The binding site on this putative pre-16S rRNA nuclease from Actinomycetota posed a problem of mixed chemistry. Its helices presented leucine, isoleucine, valine and methionine among polar and charged residues, so a binder had to cover nonpolar surface while accommodating groups that prefer water. The starting design, an 80-residue minibinder, met the site with its first and third helices.

Target sequence: MRALGVDLGTKRIGIALSNSERTLATPYCVIHRSKNTLDDYAQIIAIANEWEASTLIFGLPISLDGTLGPAARKTNEEIQDIGKLTEIGIETFDERFTTITAERMLKEQNKGRRKSRDLVDQIAASIILQAWLDSQLKSKKIMTADVENE

Starting binder sequence: WGDLFEALWDMVDLLHDVGSDEAAAENFRIHSEHMASIDRKLAEARSEEDRYNLVQLGKLGNPLLNLFFAMRMEAQRAAQ

Here is the predicted structure of the unmutated complex.
């Protein structure tokens, strides 16, 4: 079953989708935040249901020292609100183990913007989702190697 | 560091053209030049903040390169 990566941006929510084998994350779409956050959350859930995704993956912006600052707490609050609206599994991924900081610096550069503005938000979601997918494959490799060494 | 951001944006733009052999070659060329530019700028960096940001901008090149070729492989498989 597929997984859906979600980047909860302030103006736009980036969405990435995995293949059914859960080996590859690709950009999918962007949701433009509205005045009604529940409608925005419903769109996330509708996309997940359309593709039969069994897991939603959110980036968690933990501070470099490992603590939950205001951004991480805000993100956690939104994730909890989304969890109240669905039975789909929810997981977080620590943004410190991704290149999301560089992606955010790239987005802040406003000259040279071409037809790719919305794609950059989707790429942020794919960075997070791909990192999560890779972490799941490493866990499977470790388990397989342990069996073979016995 | 305008050249670094231009390189990264060019790699993002190439994601619209994953089927093109010319785009694939250009992606490798841009990525190689980006990494070389990062190395030169790291040698000249005078603050820990600049070094941290340069390392992060360099690291972003890999996910962008990998995404291009992953999407290209998916497009090729779907065409079979």

All structures and effects on binding were computed, and none was tested experimentally. Each trial introduced mutations into the template, meaning the best binder design up to that point.

In the first trial, Asp13 to Asn was a large step backward from the template in predicted binding. Asp13, on binder helix 1, had formed a hydrogen bond with target Ser116, and the mutant could not be placed reliably on the target. Asparagine keeps the size of aspartate but not its charge, suggesting that negative charge mattered beside this basic stretch of the target.

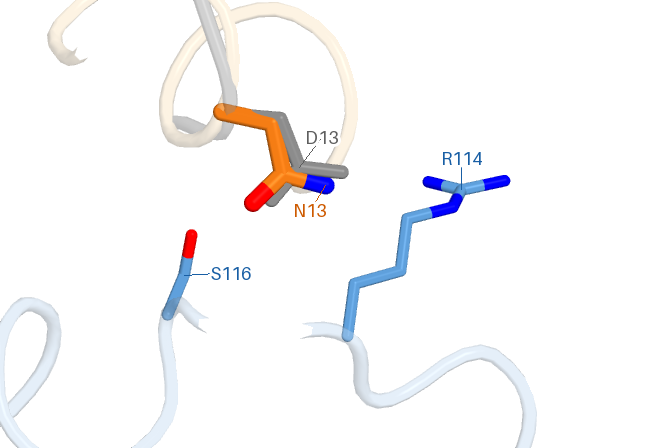
Asp13 to Asn is overlaid on the template pose, with the old side chain gray, the new one orange, and target Arg114 and Ser116 blue. These views use one predicted model apiece and draw its polar contacts as dashes; the discussion ignores those that don't recur across predictions.

The Leu64 to Ile mutant was expected to bind much as the template did. Leu64, on binder helix 3, had rested against target Ile123, whereas isoleucine, which branches closer to the backbone, made no persistent contact. That packing therefore seemed to contribute little. The template kept leucine.

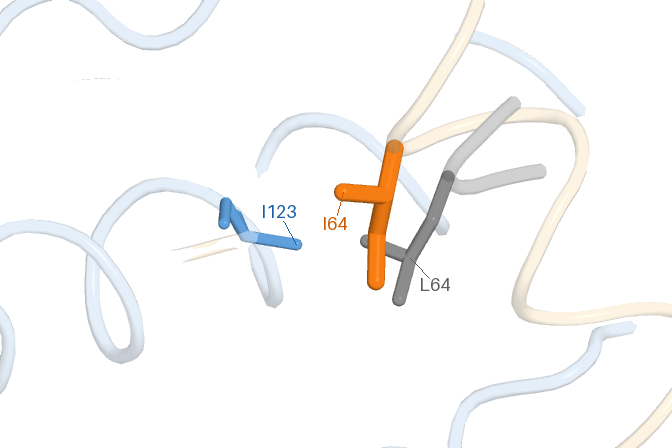
Leu64 to Ile is shown with target Ile123.

The predicted consequence of combining His16 to Arg, Asn53 to Asp and Pro63 to Phe was greatly weakened binding. Binder His16 had packed against target Lys115 and Leu119 and hydrogen-bonded to Ser116. Binder Asn53 had met target Met105, and the proline had grazed target Thr99. The binder adopted a different pose in which none of the new residues held a contact. The loss could not be assigned to any one mutation, and all were discarded.

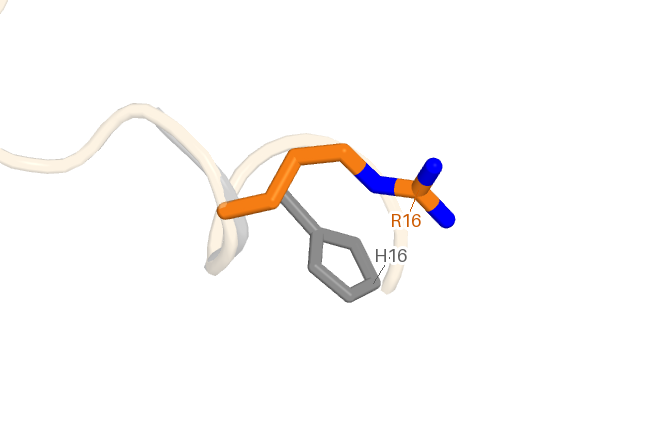
His16 to Arg is shown with the old binder overlaid on the new pose and no target residue near enough to draw.

Under Ala70 to Gly, modeled binding was better, and this design became the template. The alanine, on binder helix 3, had packed against target Leu24, which glycine only brushed. Removing the methyl group may have let the helix settle more comfortably, although the reduced contact did not itself explain the gain.

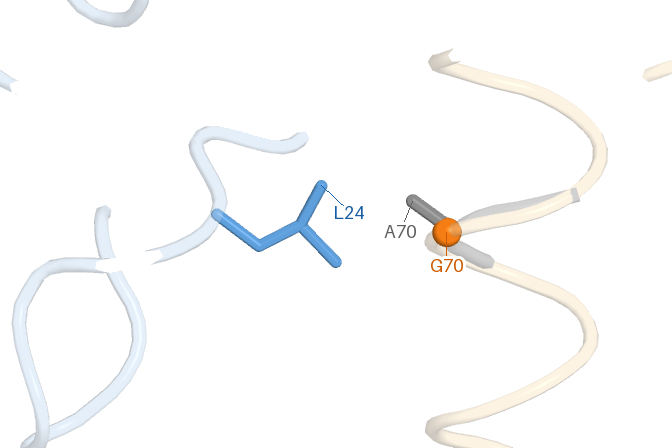
Ala70 to Gly is shown with target Leu24.

Introducing Asp13 to Lys, Leu15 to Phe and Leu60 to Gln gave much looser predicted binding. In the new template, binder Asp13 formed salt bridges with target Arg113 and Arg114 as well as its bond to Ser116. Binder Leu15 lay against target Leu119 and Ile123, and binder Leu60 against target Ala102 and Glu103. The mutant had no dependable pose and was dropped. Charge reversal beside the arginines was a plausible cause, but could not be separated from the replacement of either leucine.

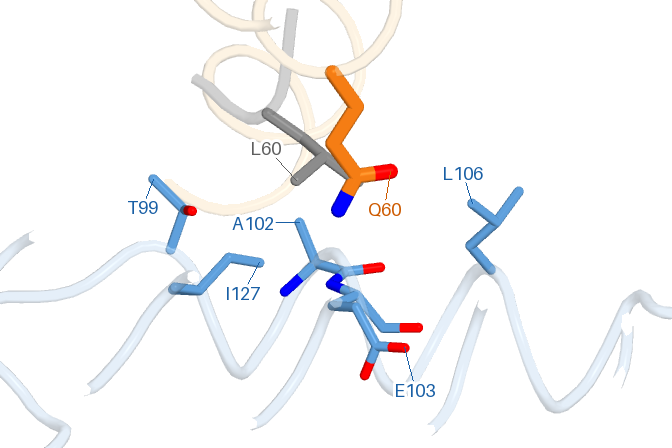
Leu60 to Gln is overlaid on the template pose with target Thr99, Ala102, Glu103, Leu106 and Ile127.

Judged against the template, Gln56 to Met, Leu57 to Met and Lys59 to Leu conferred sharply diminished predicted binding. Binder Leu57 had packed against target Met105. Binder Gln56 had only skimmed target Thr101, Ala102 and Met105, as the lysine had target Thr99. No credible complex emerged, and the template stood. This part of helix 3 may have needed its polar residues, though the individual effects were unresolved.

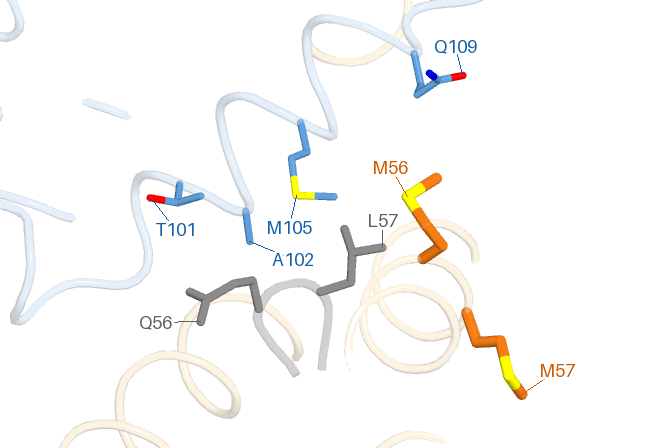
Leu57 to Met and Gln56 to Met are overlaid on the template pose with target Thr101, Ala102, Met105 and Gln109.

In terms of computed binding, Leu57 to Arg was a major setback and was not retained. Leucine had offered target Met105 a nonpolar partner, while the arginine mutant found no well-defined position on the target. A long, charged side chain was probably costly to accommodate against the methionine.

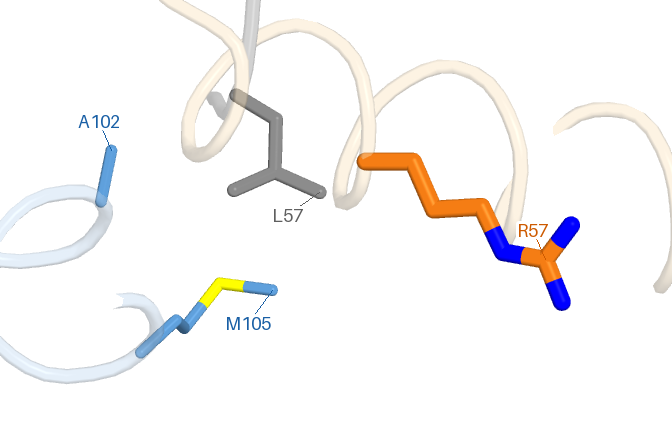
Leu57 to Arg is overlaid on the template pose with target Ala102 and Met105.

The Asn27 to Met mutant was predicted to bind less avidly than the template, which remained in place. Position 27 lay on binder helix 2, and neither side chain engaged the target consistently. The contacts did not account for the decline.

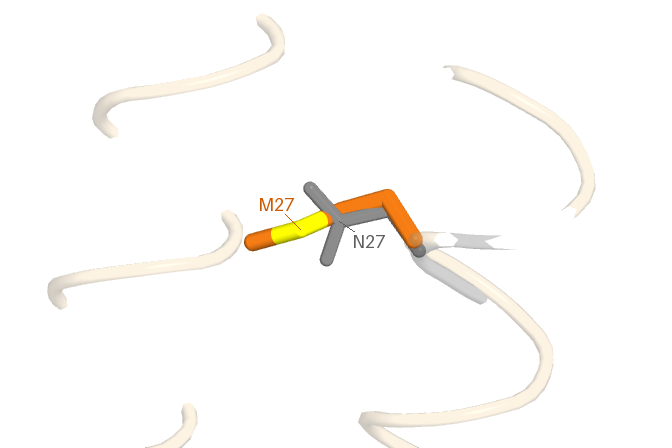
Asn27 to Met is shown with no target residue close enough to draw.

The modeled consequence of Asp13 to Gly, Leu67 to Phe and Glu74 to Tyr was severely weakened binding. Glycine removed the carboxylate that had engaged target Arg113, Arg114 and Ser116. Aromatic rings replaced binder Leu67, which had met target Thr26 and Pro27, and binder Glu74, which had met target Leu24. The mutant's placement was uncertain, and it was set aside. The result resembled the other substitutions of binder Asp13 without isolating that position.

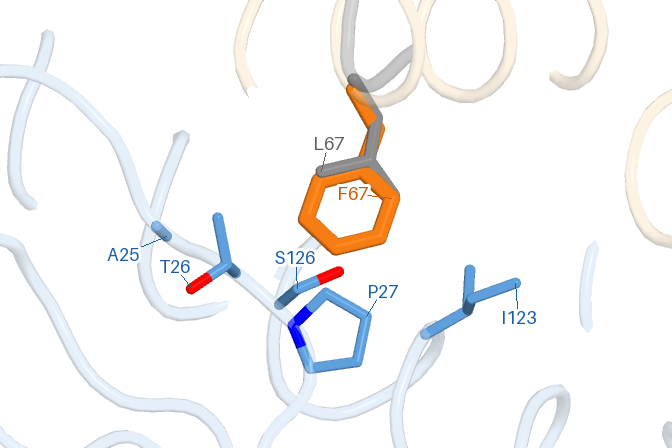
Leu67 to Phe is overlaid on the template pose with target Ala25, Thr26, Pro27, Ile123 and Ser126.

Under Trp9 to Asp, predicted binding was far worse. The tryptophan, on binder helix 1, had hydrogen-bonded to the backbone of target Leu106 and packed against Leu106, Asn110, Arg113, Arg114, Ser116 and Val120. Aspartate made only a salt bridge to target Arg113. Binder His16 also lost its bond to target Ser116, and binder Leu67 its contact with target Thr26. An ion pair apparently could not replace the broad indole surface, and tryptophan stayed.

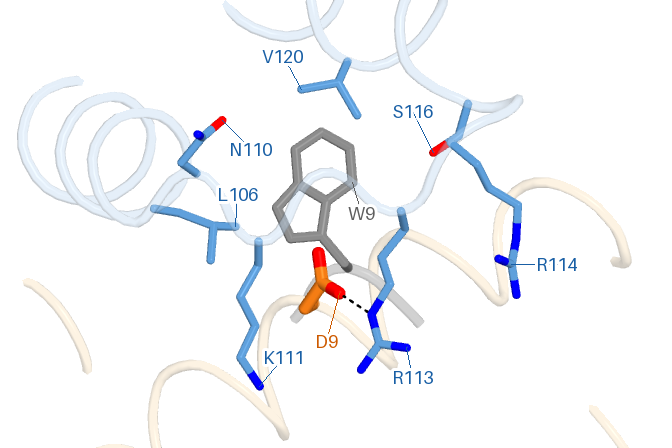
Trp9 to Asp is shown with target residues including Leu106, Asn110, Arg113, Ser116 and Val120.

When Phe5 to Gln was introduced, computed binding became much looser. The ring, on binder helix 1, had covered target Met105, Leu106 and Gln109, and the glutamine mutant yielded no trustworthy pose. A polar amide was presumably a poor partner for this largely nonpolar patch. The template was unchanged.

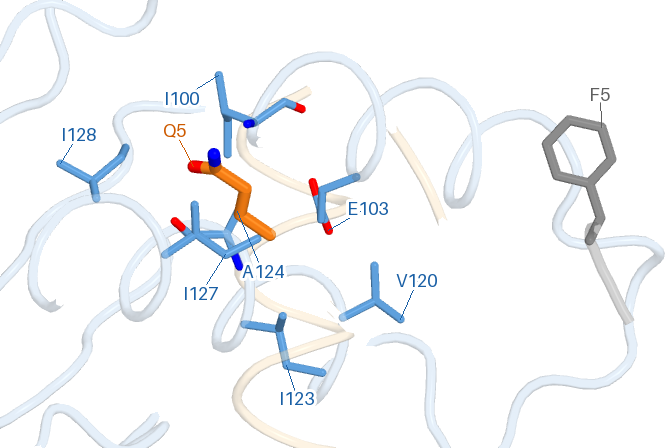
Phe5 to Gln is overlaid on the template pose with target residues including Ile100, Glu103, Val120, Ile123 and Ile127.

Judged against the template, Leu67 to Ile conferred no clear change in predicted binding. Leucine had contacted target Thr26 and Pro27, whereas isoleucine contacted Pro27, Ile123 and Ser126, and binder Met71 gained a contact with target Pro27. One packing arrangement seemed to have been traded for an equivalent one, and leucine was kept.

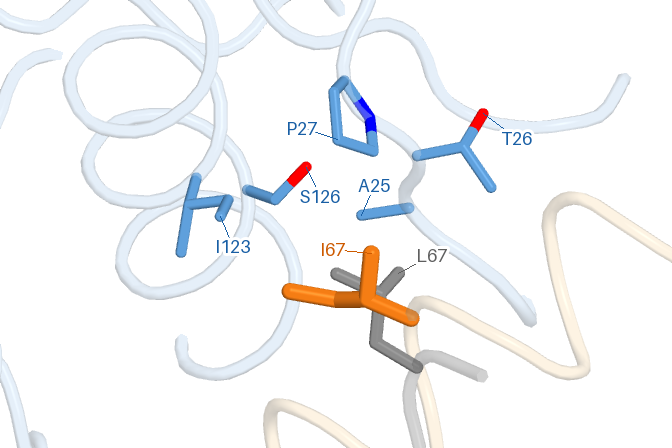
Leu67 to Ile is shown with target Ala25, Thr26, Pro27, Ile123 and Ser126.

In terms of modeled binding, Phe5 to Ile was a step backward and was not adopted. Isoleucine retained target Leu106 and Gln109 but lost Met105, which binder Trp1 now contacted. The penalty was smaller than with glutamine, suggesting that nonpolar character supplied part of the benefit of phenylalanine and that the reach of its ring added more.

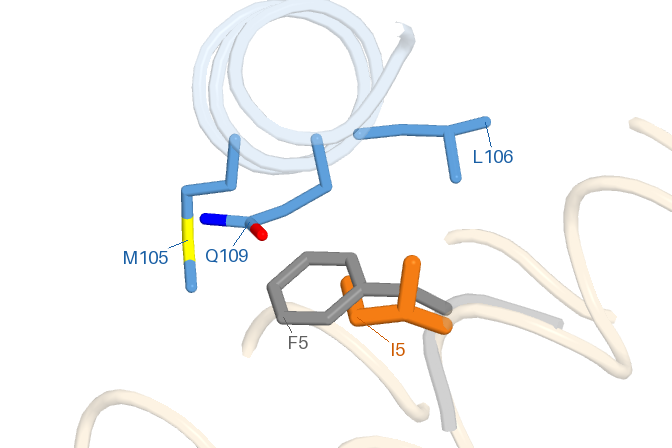
Phe5 to Ile is shown with target Met105, Leu106 and Gln109.

The Pro63 to Phe mutant was expected to bind more avidly than the template, and replaced it. Proline had lain against target Thr99, whereas phenylalanine reached Ser126, Ile127 and Gln130 on another target helix. Binder Asp13 gained contact with target Lys115, while binder Leu60 and Leu67 lost target Glu103 and Thr26, respectively. The ring probably covered additional surface, and removing proline may also have steadied helix 3. Its earlier failure in combination could thus have reflected the accompanying mutations at positions 16 and 53, although that template also differed.

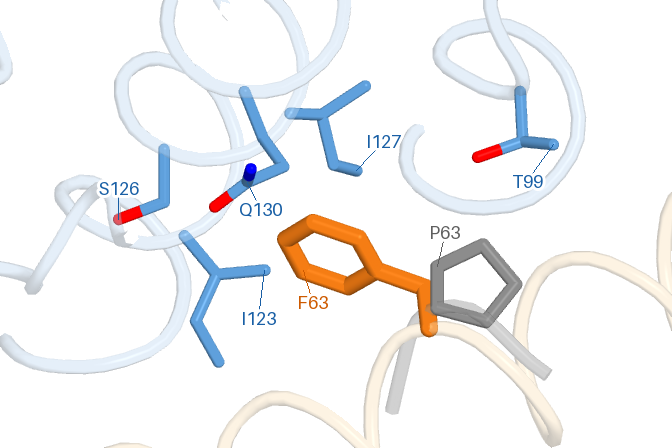
Pro63 to Phe is shown with target Thr99, Ile123, Ser126, Ile127 and Gln130.

The predicted consequence of Leu60 to Ser was weakened binding. Leucine had packed against target Ala102 and Leu106, while serine made only glancing contact with Ala102 and Glu103. New contacts of binder Val12 with target Leu119 and binder Leu67 with target Thr26 evidently did not compensate. The small polar residue likely left nonpolar surface uncovered, and leucine remained.

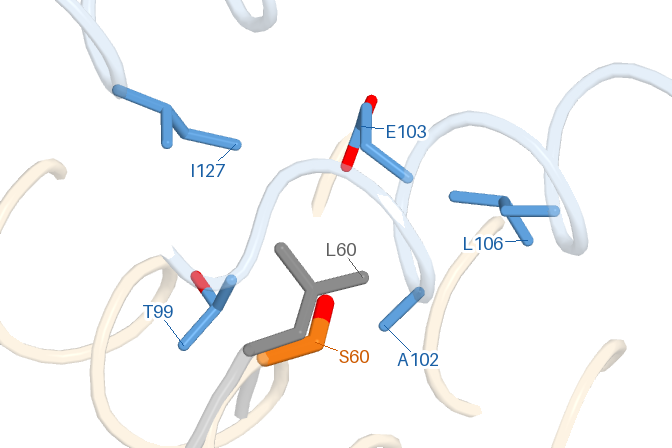
Leu60 to Ser is shown with target Thr99, Ala102, Glu103, Leu106 and Ile127.

Under Asn27 to Met, Val55 to Thr and Leu65 to Phe together, computed binding was better, and all three entered the template. None of these positions, on helices 2 and 3, held a lasting target contact before or after, although binder His16 gained packing against target Lys115. The effect was presumably indirect, perhaps arising from the binder's internal packing. Asn27 to Met had been unfavorable alone on an earlier template, and no single mutation could be credited.

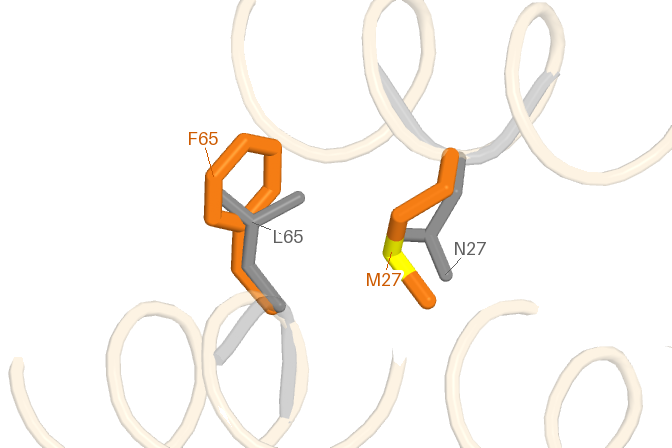
Asn27 to Met and Leu65 to Phe are shown with no target residue near enough to draw.

Introducing Asn53 to Gly left predicted binding about steady. Glycine gave up the contact of asparagine with target Met105, and binder His16 and Leu60 lost their packing against target Lys115 and Thr99, respectively. These contacts appeared to be of minor importance. The template kept asparagine.

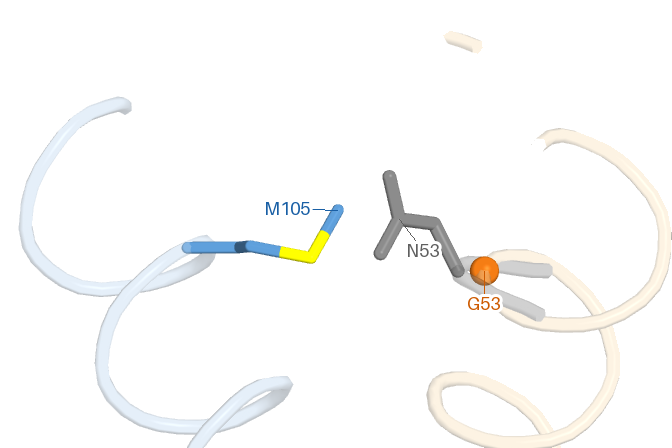
Asn53 to Gly is shown with target Met105.

Relative to the template, Asp10 to Gln, Leu15 to Ile and Leu57 to Met conferred essentially no change in modeled binding and were not carried forward. Binder position 10 had no regular target partner in either form. Binder Ile15 kept target Leu119 but lost Ile123, binder Met57 kept target Met105 but lost Ala102, and binder Leu60 lost target Leu106. Similar nonpolar residues thus seemed tolerable at positions 15 and 57, making Leu57 to Met an unlikely sole cause of the earlier loss when positions 56 and 59 also changed.

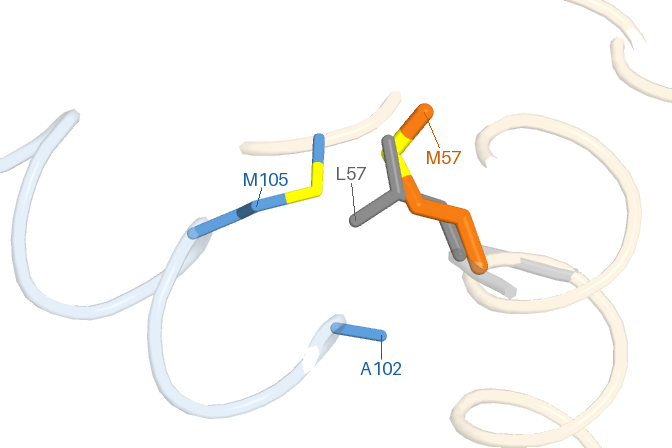
Leu57 to Met is shown with target Ala102 and Met105.

In terms of predicted binding, Leu60 to Phe was neither a gain nor a loss, and leucine was retained. Leucine had met target Thr99, Ala102 and Leu106, while the ring spread over Ala102, Glu103, Leu106, Ile123 and Ile127. Together with the serine result, this suggested that the position needed nonpolar bulk and that leucine already supplied enough.

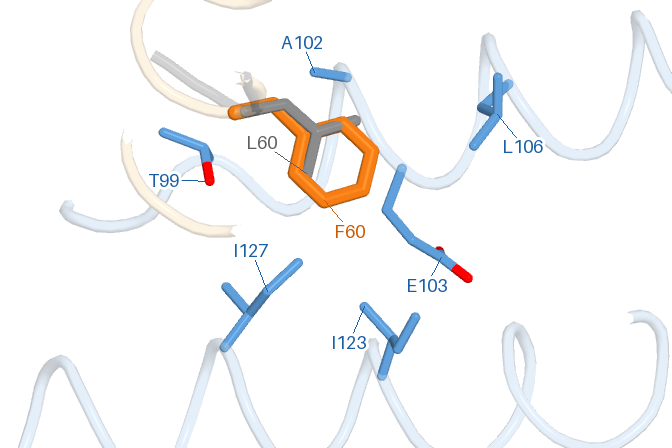
Leu60 to Phe is shown with target Thr99, Ala102, Glu103, Leu106, Ile123 and Ile127.

The best design overall carried Asn27 to Met, Val55 to Thr, Pro63 to Phe, Leu65 to Phe and Ala70 to Gly. It was predicted to bind far better than the starting design, and its interface was modeled with confidence.

Final binder sequence: WGDLFEALWDMVDLLHDVGSDEAAAEMFRIHSEHMASIDRKLAEARSEEDRYNLTQLGKLGNFLFNLFFGMRMEAQRAAQ

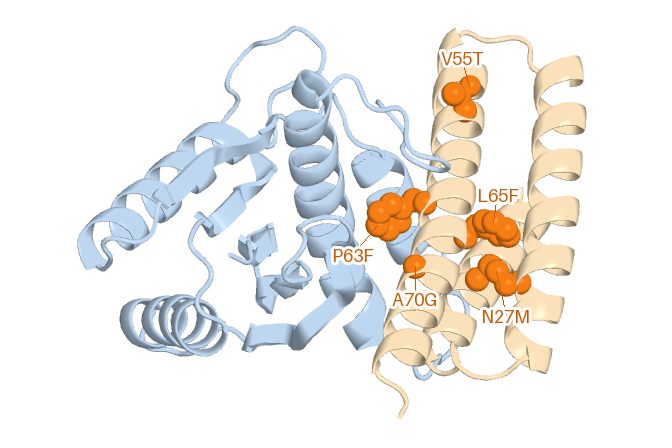
The final complex is shown with the target pale blue, the binder pale orange, and the side chains that differ from the start as orange spheres.

The predictions favored a binder that covered target Met105, Leu106, Leu119, Val120 and Ile123 with nonpolar side chains while hydrogen-bonding to Ser116. On binder helix 1, this meant an aromatic ring at position 5, tryptophan at 9 for both packing and a backbone hydrogen bond, and aliphatic residues at 8, 12 and 15. Aspartate was preferred at 13, although its salt bridges did not persist in the final model. Binder His16 also bonded to target Ser116, but was never varied alone.

On binder helix 3, the models favored a nonpolar residue at 57, leucine or phenylalanine at 60, phenylalanine at 63 reaching toward target Ile127, and glycine over alanine at 70. Leucine and isoleucine served about equally at 64 and 67, and binder Met27, Thr55 and Phe65 were supported only as a set. The predictions argued against polar or charged replacements at binder positions 5, 9, 57 and 60, and against losing the negative charge at 13.